A minibinder against an Aeoliella leucine carboxyl methyltransferase

The starting design is a 65-residue minibinder that lays its β-sheet against a loop and helix near the N-terminus of a leucine carboxyl methyltransferase from Aeoliella. All structures and binding effects here are computed predictions, not experimental findings.

Target sequence: MAAIGWFGYARLAYFSQPQHERMLYKQIRKQPPQRIVEVGIGSTERAVQLIRVAQRYRTDSPISYTGFDCFEERPAGAAPLPLIHAHRQLQLTGARVRLVPGFPAATLPQLANSLQRTDMMLISSDVDDASLEKAWFYMPRMCHEQTLVLRELRVSDEQSRFELISQAELQRRAEVRTKRAA

Starting binder: VKIEPYDEDRMNLITSDDGTVYGLGAILEDGEPRELLFDRDSDPVEVTDPKVVAAARRYAREYFR

Co-folded model of the target and the binder:
């Protein structure tokens, strides 16, 4: 898949839909990540565009993308995400792609130690805070002090937004979930 | 001055008579059509060429008519 064209960033950052995702592309240009993690894949198309923008502005290393999702086993109210198709589409970017099927509460703890030094972590609105259970405890070890952690929140049926989670707030969330589980 | 499609939607190319290429899009600002112009780094740019500005403004008005 060809790199994003000369004006492709402008299209994504200023004109793309849904509008709340435009800020993601602006953040990637401002602080280009190498290692990207999605907890709940928003969509394959979005993931491809995140990678392509990162590739445009981080030319010194290959992009690494890890996506946690239930894929075909998503809850009955959600459209299934075919794993093989998603993997094929993401591989076309040339990034190092790892798709991790299963509930993030179970799978994220198993991989967290291999995902240290994550530069950008997105948590989809399709994954509520409670469903992550003990996985919250593992998230701080994946981060460094400059990691961008972005939480997608559904504001209404037609509107969503991203909220930046500070490392201090991420640590507080990790500690709360640990106390509940104990 | 030439305007042509760049990609799928909401973005076009506008080329000045001297051959300079800009990205071109249209928005509504307070209900009024406005043009947005971009350089090759995808940065918003203030263009002074009056032919480019006039063509871009005409494009934006037609986009939202």
């Amino acid at each position: 898949m060809a790199a994003i064209g000369w004006f492709g960033y402008a299209r994504l950052a200023y004109f793309s839909q849904p509008q709340h995702e435009r800020m993601l592309y602006k953040q990637i240009r401002k602080q280009p990540p190498q290692r990207i993690v999605e907890v709940g894949i928003g969509s394959t198309e979005r993931a491809v565009q995140l990678i392509r923008v990162a590739q445009r502005y981080r030319t010194d290393s290959p992009i690494s993308y890890t996506g946690f999702d239930c894929f075909e086993e998503r809850p009955a109210g959600a459209a299934p995400l075919p794993l093989i198709h998603a993997h094929r589409q993401l591989q076309l970017t040339g990034a190092r792609v790892r798709l991790v099927p299963g509930f993030p509460a179970a799978t994220l703890p198993q991989l967290a130690n291999s995902l240290q030094r994550t530069d950008m972590m997105l948590i989809s609105s399709d994954v509520d805070d409670a469903s992550l259970e003990k996985a919250w405890f593992y998230m701080p070890r994946m981060c460094h002090e400059q990691t961008l952690v972005l939480r997608e929140l559904r504001v209404s049926d037609e509107q969503s937004r991203f909220e930046l989670i500070s490392q201090a707030e991420l640590q507080r969330r990790a500690e709360v979930r640990t106390k509940r589980a104990a | 001055v030439k305007i042509e499609p760049y990609d799928e939607d909401r973005m076009n190319l506008i080329t000045s008579d001297d051959g300079t290429v800009y990205g071109l899009g249209a928005i509504l600002e307070d209900g009024e059509p406005r043009e947005l112009l971009f350089d090759r780094d995808s940065d918003p740019v203030e263009v002074t060429d009056p032919k480019v500005v006039a063509a871009a403004r005409r494009y934006a008005r037609e986009y939202f008519r």

Binder residues Tyr6, Met11, Leu13 and Val21 gather around target Phe7, while Met11, Ile27, Leu36 and Phe38 meet target Phe15. From a binder loop, Ser42 hydrogen-bonds to the target backbone and Asp43 pairs with target Arg29. Each candidate makes substitutions in the parent sequence, meaning the best binder so far.

1. Y6V, L13W and D39E change two residues that rest on target Phe7 and an aspartate that grazes it. Tyr6 also hydrogen-bonds to the backbone of target Gly8. In this variant, the predicted interaction is greatly weakened. No reliable pose emerges; tryptophan may crowd the site, but its effect cannot be separated from the others.

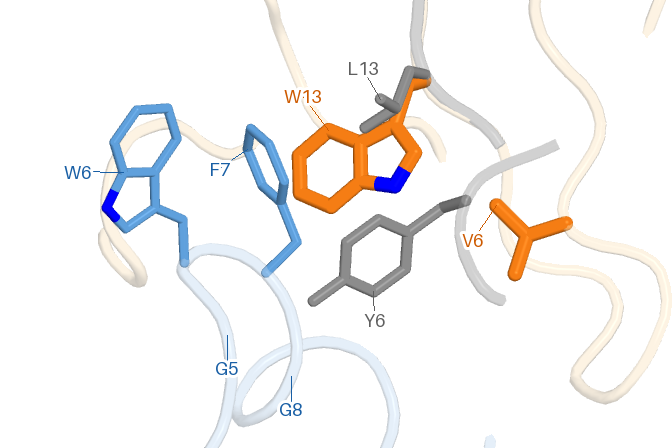
Y6V and L13W overlaid on the parent pose near target Trp6, Phe7 and Gly8, with old side chains gray, new ones orange and target residues blue. The close-ups each come from a single predicted structure, whose polar contacts are dashed; the discussion ignores those that don't recur across predictions.

2. P50E replaces a proline in the binder's helix that has no stable contact with the target. With P50E, the binder is predicted to bind more avidly, and this becomes the parent sequence. Glu50 makes no lasting contact either, so the interface does not explain the gain.

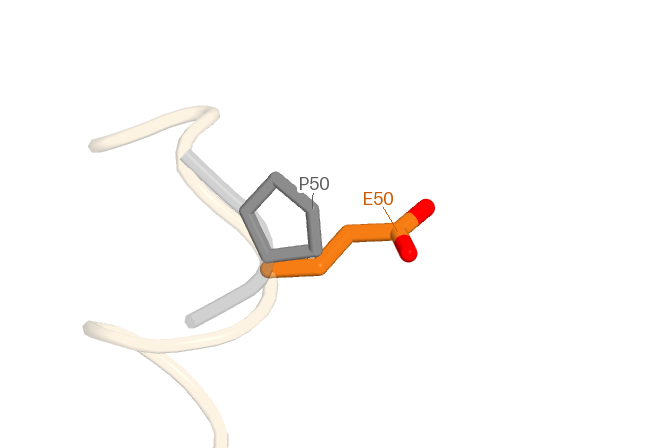
P50E, with no target residue near enough to draw.

3. R10F removes a second-strand arginine that hydrogen-bonds to the backbone of target Phe15 and lies near the like charge of target Arg22. Should the binder carry R10F, its predicted affinity falls sharply. The complex has no dependable pose, suggesting that an aromatic ring suits this charged neighborhood poorly.

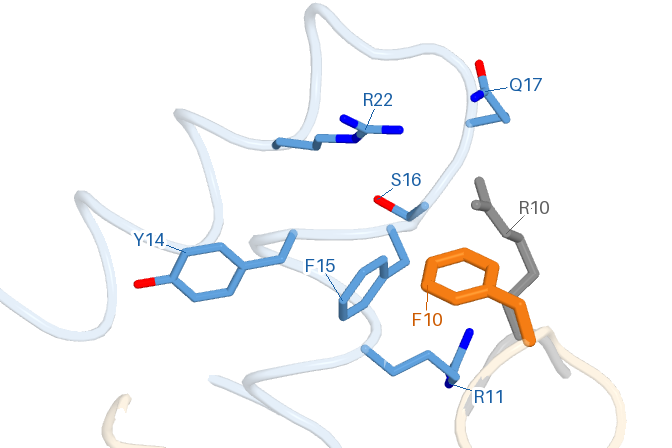
R10F overlaid on the parent pose near target Arg11, Phe15 and Arg22.

4. E8M, L13Q and F38V alter the residues lying against target Arg11, against Phe7, and against Ala10, Tyr14 and Phe15, respectively. In this candidate, the modelled interaction is much weaker. Its placement is uncertain. Valine probably cannot fill the space of the Phe38 ring, though the other substitutions may contribute.

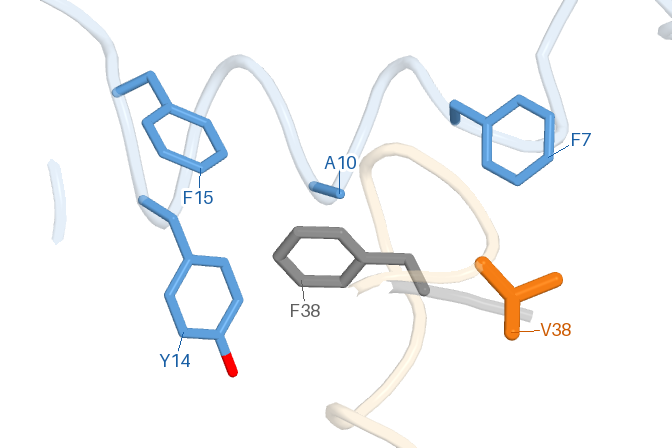
F38V overlaid on the parent pose beside target Ala10, Tyr14 and Phe15.

5. R10N and G23A change the arginine bonded to the backbone of target Phe15 and a third-strand glycine that brushes target Phe7. With both, the binder is expected to bind far less avidly. No convincing pose results. An added methyl may obstruct the target's approach to the sheet, but the asparagine could also be responsible.

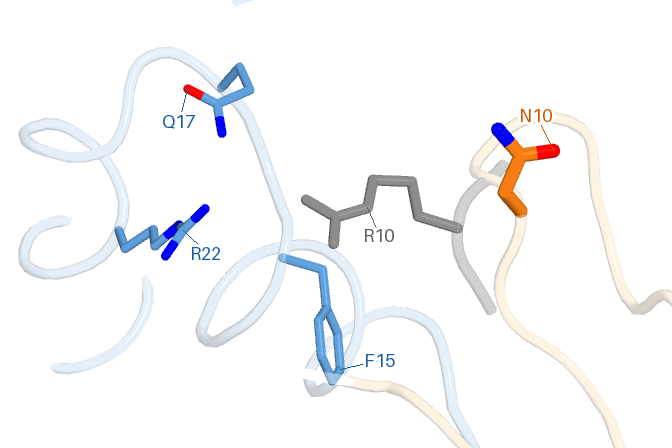
R10N overlaid on the parent pose near target Phe15, Gln17 and Arg22.

6. E8A, L13R and L36R replace side chains that sit against target Arg11, Phe7 and Phe15, respectively. Should the binder carry all three, its computed affinity rises, and they join the parent sequence. Ala8 has no steady contact, Arg13 only skims Phe7, and Arg36 still lies on Phe15. Elsewhere, binder Asp9 gains hydrogen bonds to the backbone of target Gly5 and Trp6, binder Arg10 is no longer near target Arg22, and binder Met11 leaves Phe7. Better backbone bonding and less repulsion plausibly outweigh the lost packing.

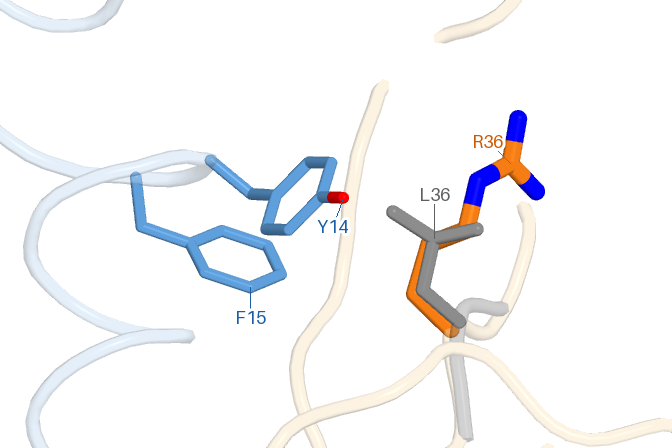
L36R beside target Tyr14 and Phe15.

7. D9N, R36Y and F38N alter the aspartate that bonds to the target backbone from Gly5 to Gly8, plus two fourth-strand residues covering target Phe15. In this variant, the predicted interaction is severely weakened. The binder sits differently, with Tyr36 and Asn38 against target Gln110 and Asn9 lacking a stable partner. Disturbing polar and aromatic anchors together probably costs it the original site.

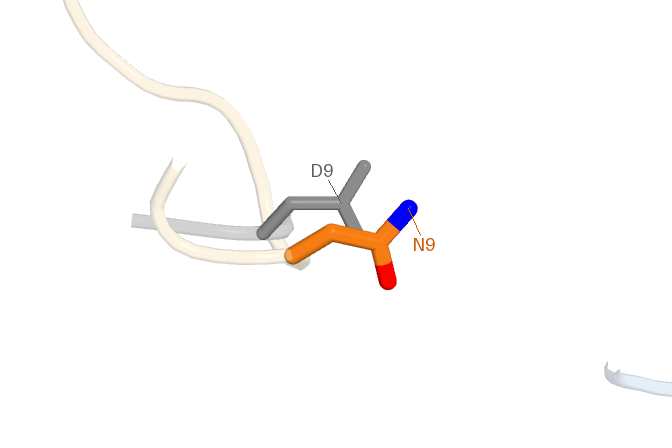
D9N with the parent overlaid on the candidate's pose and no target residue near enough to draw.

8. Y22Q and D43V replace a tyrosine at the fringe of target Phe7 and the aspartate salt-bridged to target Arg29. With this pair, the binder is predicted to bind much less avidly. It cannot be placed reliably. Valine cannot keep the salt bridge, and losing the tyrosine might also unsettle the sheet.

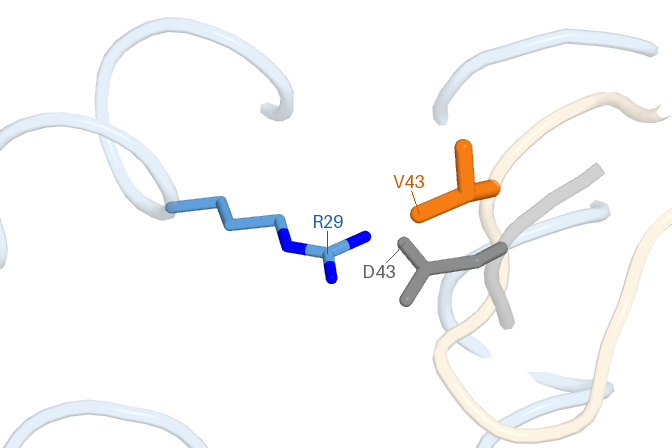
D43V beside target Arg29.

9. V21I, A26V and D41E each enlarge a side chain. Val21 rests on target Trp6 and Phe7, Ala26 grazes target Phe15, and the Asp41 backbone bonds to target Arg29. Should the binder carry these, its expected affinity drops steeply. With no trustworthy pose, crowding is only a possible explanation.

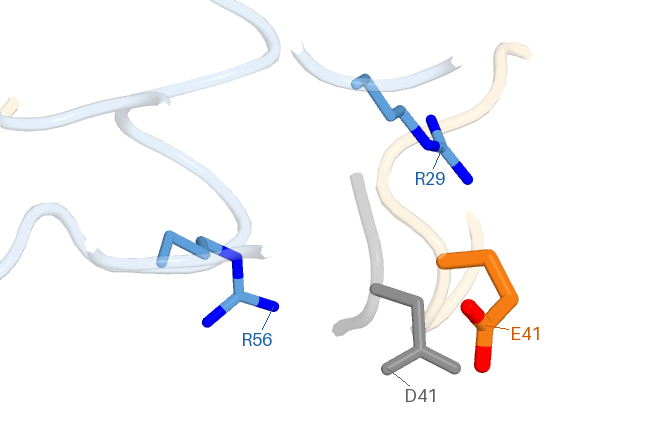
D41E near target Arg29 and Arg56.

10. Y6M, Y22N and F38N remove three rings. Tyr6 leans on target Phe7, Tyr22 just reaches it, and Phe38 meets target Ala10, Tyr14 and Phe15. In this candidate, the computed interaction is far weaker. No clear pose forms. A small polar asparagine seems ill suited to the hydrophobic patch under Phe38, although that change is not isolated.

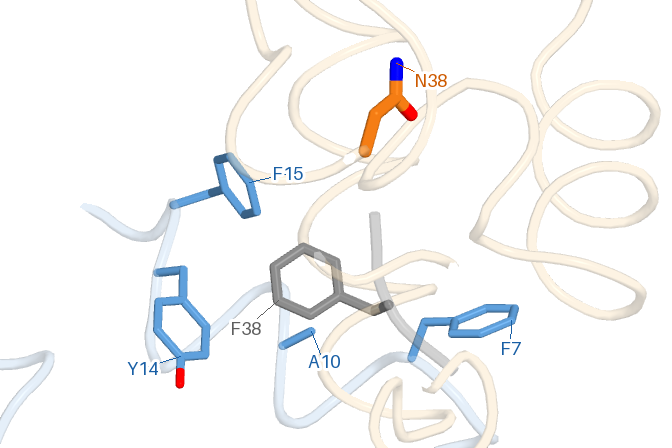
F38N overlaid on the parent pose beside target Ala10, Tyr14 and Phe15.

11. G25F and R36M change a sheet glycine lightly touching target Phe15 and the arginine lying against the same residue. With these, the modelled binder binds far less avidly. Its position is unresolved. The glycine may leave room for the target's ring, room that a phenylalanine would take up.

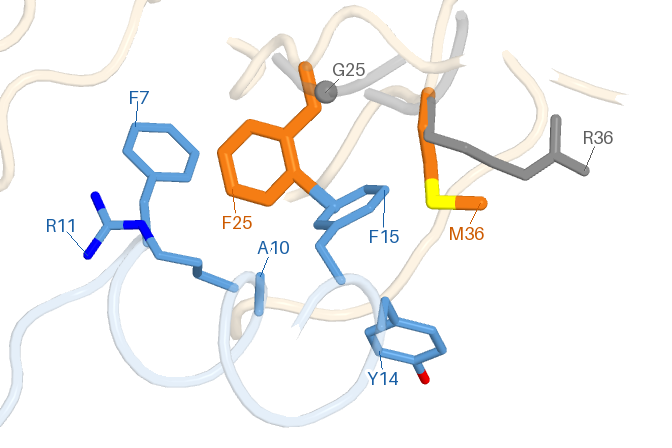
G25F and R36M near target Phe7, Tyr14 and Phe15.

12. G23I alone puts a branched side chain on the glycine that brushes target Phe7. Should the binder carry G23I, its predicted affinity falls a long way. There is no reliable pose. Together with the earlier candidate containing G23A, this suggests that the sheet needs to stay flat here.

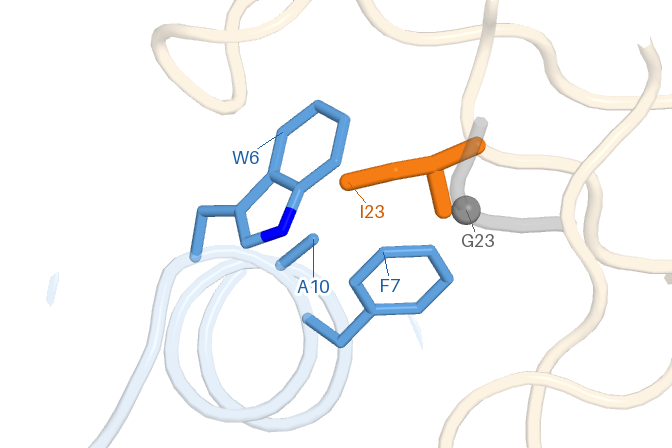
G23I near target Trp6, Phe7 and Ala10.

13. R10K exchanges an arginine that now lies against target Arg11, despite their like charges. In the R10K variant, the predicted interaction is essentially preserved, and the parent sequence stays unchanged. Lys10 scarcely reaches Arg11, and binder Ser42 gains a bond between its backbone and that of target Trp6. Keeping a flexible, positive side chain probably explains the similar result.

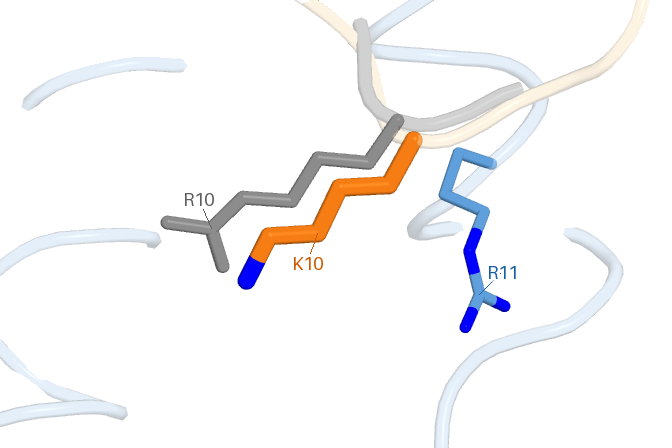
R10K beside target Arg11.

14. R10D and E35P reverse the charge beside target Arg11 and replace a fourth-strand glutamate with no lasting target contact. With both, the binder is expected to bind more avidly, and both are carried forward. Asp10 rests against Arg11, while Pro35 stays off the interface. Turning repulsion into attraction is the likely reason, though proline could contribute through the fold.

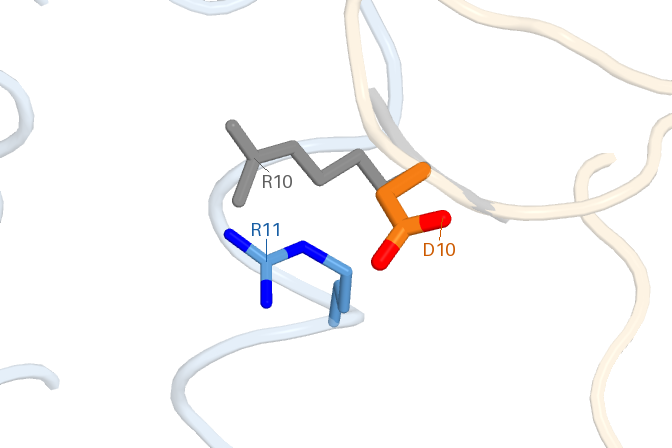
R10D beside target Arg11.

15. R40L, S42D and D43F rework a binder loop. Arg40 lies on target Trp6 and Phe7, Ser42 bonds to the backbone of target Trp6 and Ala10, and Asp43 pairs with target Arg29. Should the binder carry this set, its computed affinity drops heavily. No dependable pose remains, plausibly because the salt bridge and the serine's hydrogen-bond donor go together.

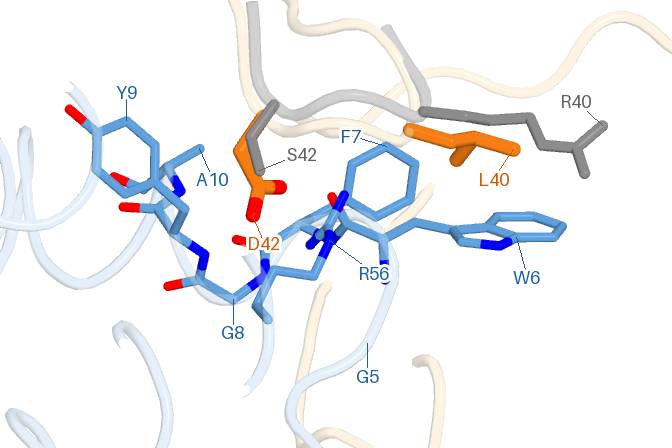
S42D and R40L overlaid on the parent pose near target Trp6, Phe7, Tyr9 and Ala10.

16. D9L, M11S and R36I replace the aspartate holding the target's Gly5 to Gly8 backbone, the methionine against target Ala10, Arg11 and Phe15, and the arginine on Phe15. In this variant, the modelled interaction is greatly weakened. The binder shifts: Leu9 meets target Ala3 and Gly5, Ser11 bonds to the backbone of target Trp6 and Phe7, and Ile36 touches target Phe7 and Phe15. Binder Asp10 trades target Arg11 for Gly5. These contacts apparently cannot replace the aspartate's bonds and the methionine's packing.

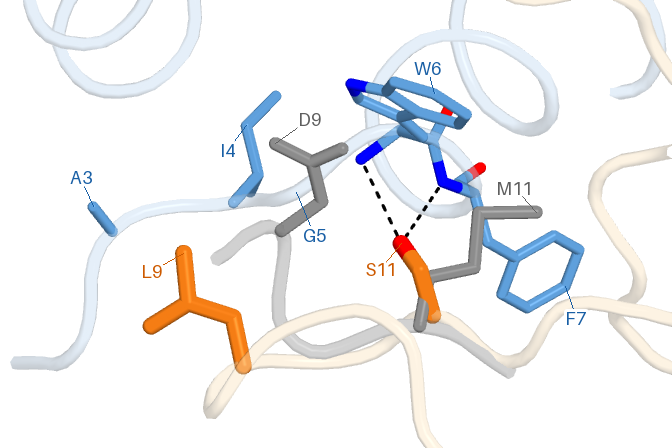
D9L and M11S near target Ala3, Gly5, Trp6 and Phe7, with the parent overlaid on the candidate's pose.

17. R13W, A26V and F38I change residues that graze target Phe7 and Phe15, respectively, and the ring seated on target Ala10, Tyr14 and Phe15. With these, the binder is predicted to bind far less avidly. It finds no convincing pose. Added bulk and the lost ring could each spoil the fit.

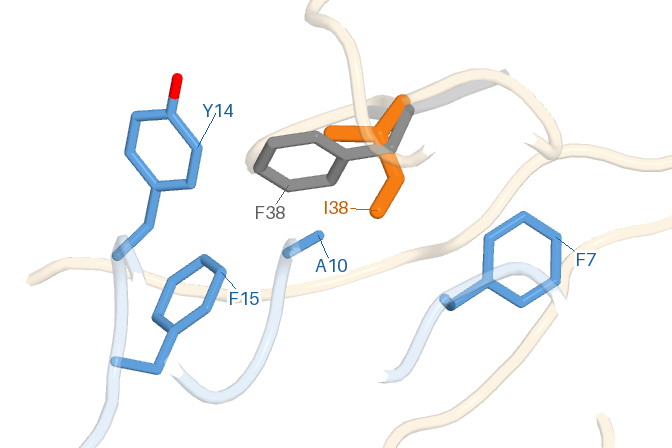
F38I overlaid on the parent pose beside target Ala10, Tyr14 and Phe15.

18. Y6D replaces the first-strand tyrosine resting on target Phe7. Should the binder carry Y6D, its predicted affinity rises, and the substitution is kept. Asp6 hardly reaches Phe7, but binder Arg13 now settles against it, and binder Ser42 adds a backbone-to-backbone bond with target Trp6. The smaller, acidic residue may make room for Arg13 and help orient it.

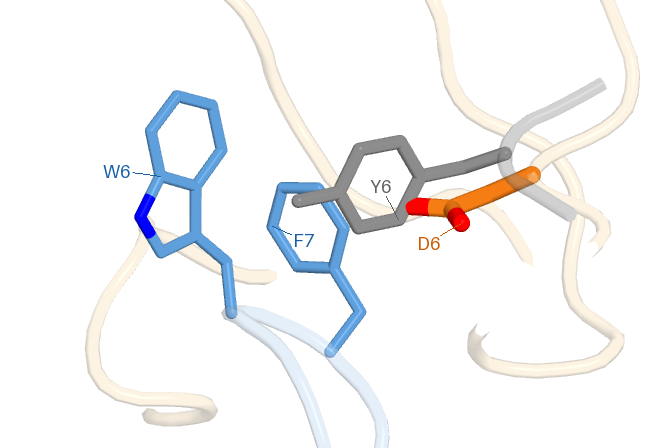
Y6D near target Trp6 and Phe7.

The best design carries Y6D, E8A, R10D, L13R, E35P, L36R and P50E. It is predicted to bind far better than the starting design, through a confidently modelled interface.

Final binder: VKIEPDDADDMNRITSDDGTVYGLGAILEDGEPRPRLFDRDSDPVEVTDEKVVAAARRYAREYFR

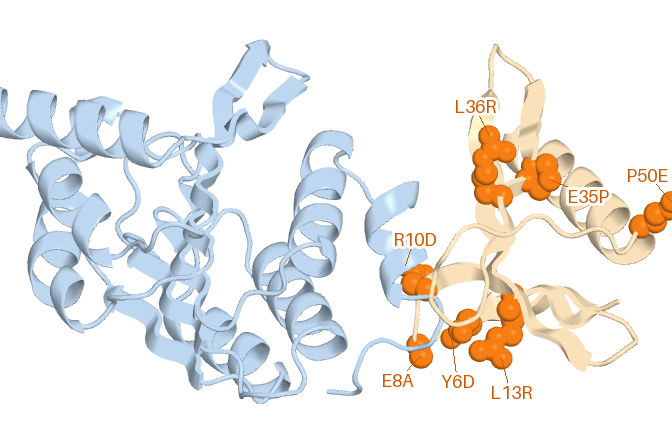
The final complex, with the target pale blue, the binder pale orange and side chains that differ from the start as orange spheres.

For this target, the predictions favor a sheet that accommodates aromatic rings, flanked by polar anchors. Binder Arg13 and Val21 receive target Trp6 and Phe7, while the hydrophobic Met11, Ile27 and Phe38 and the long Arg36 surround target Phe15. Binder Asp9 and Ser42 supply short polar groups to the target backbone, and binder Asp43 supplies a negative charge to target Arg29. Aspartate is also favored at binder position 6 and probably at position 10, beside target Arg11.

The predictions argue against bulk at binder Gly23 and phenylalanine at position 10, each tested alone. They also discourage enlarging binder Gly25 or Ala26, removing the Phe38 ring, or replacing the polar anchors, although that evidence comes only from combined substitutions.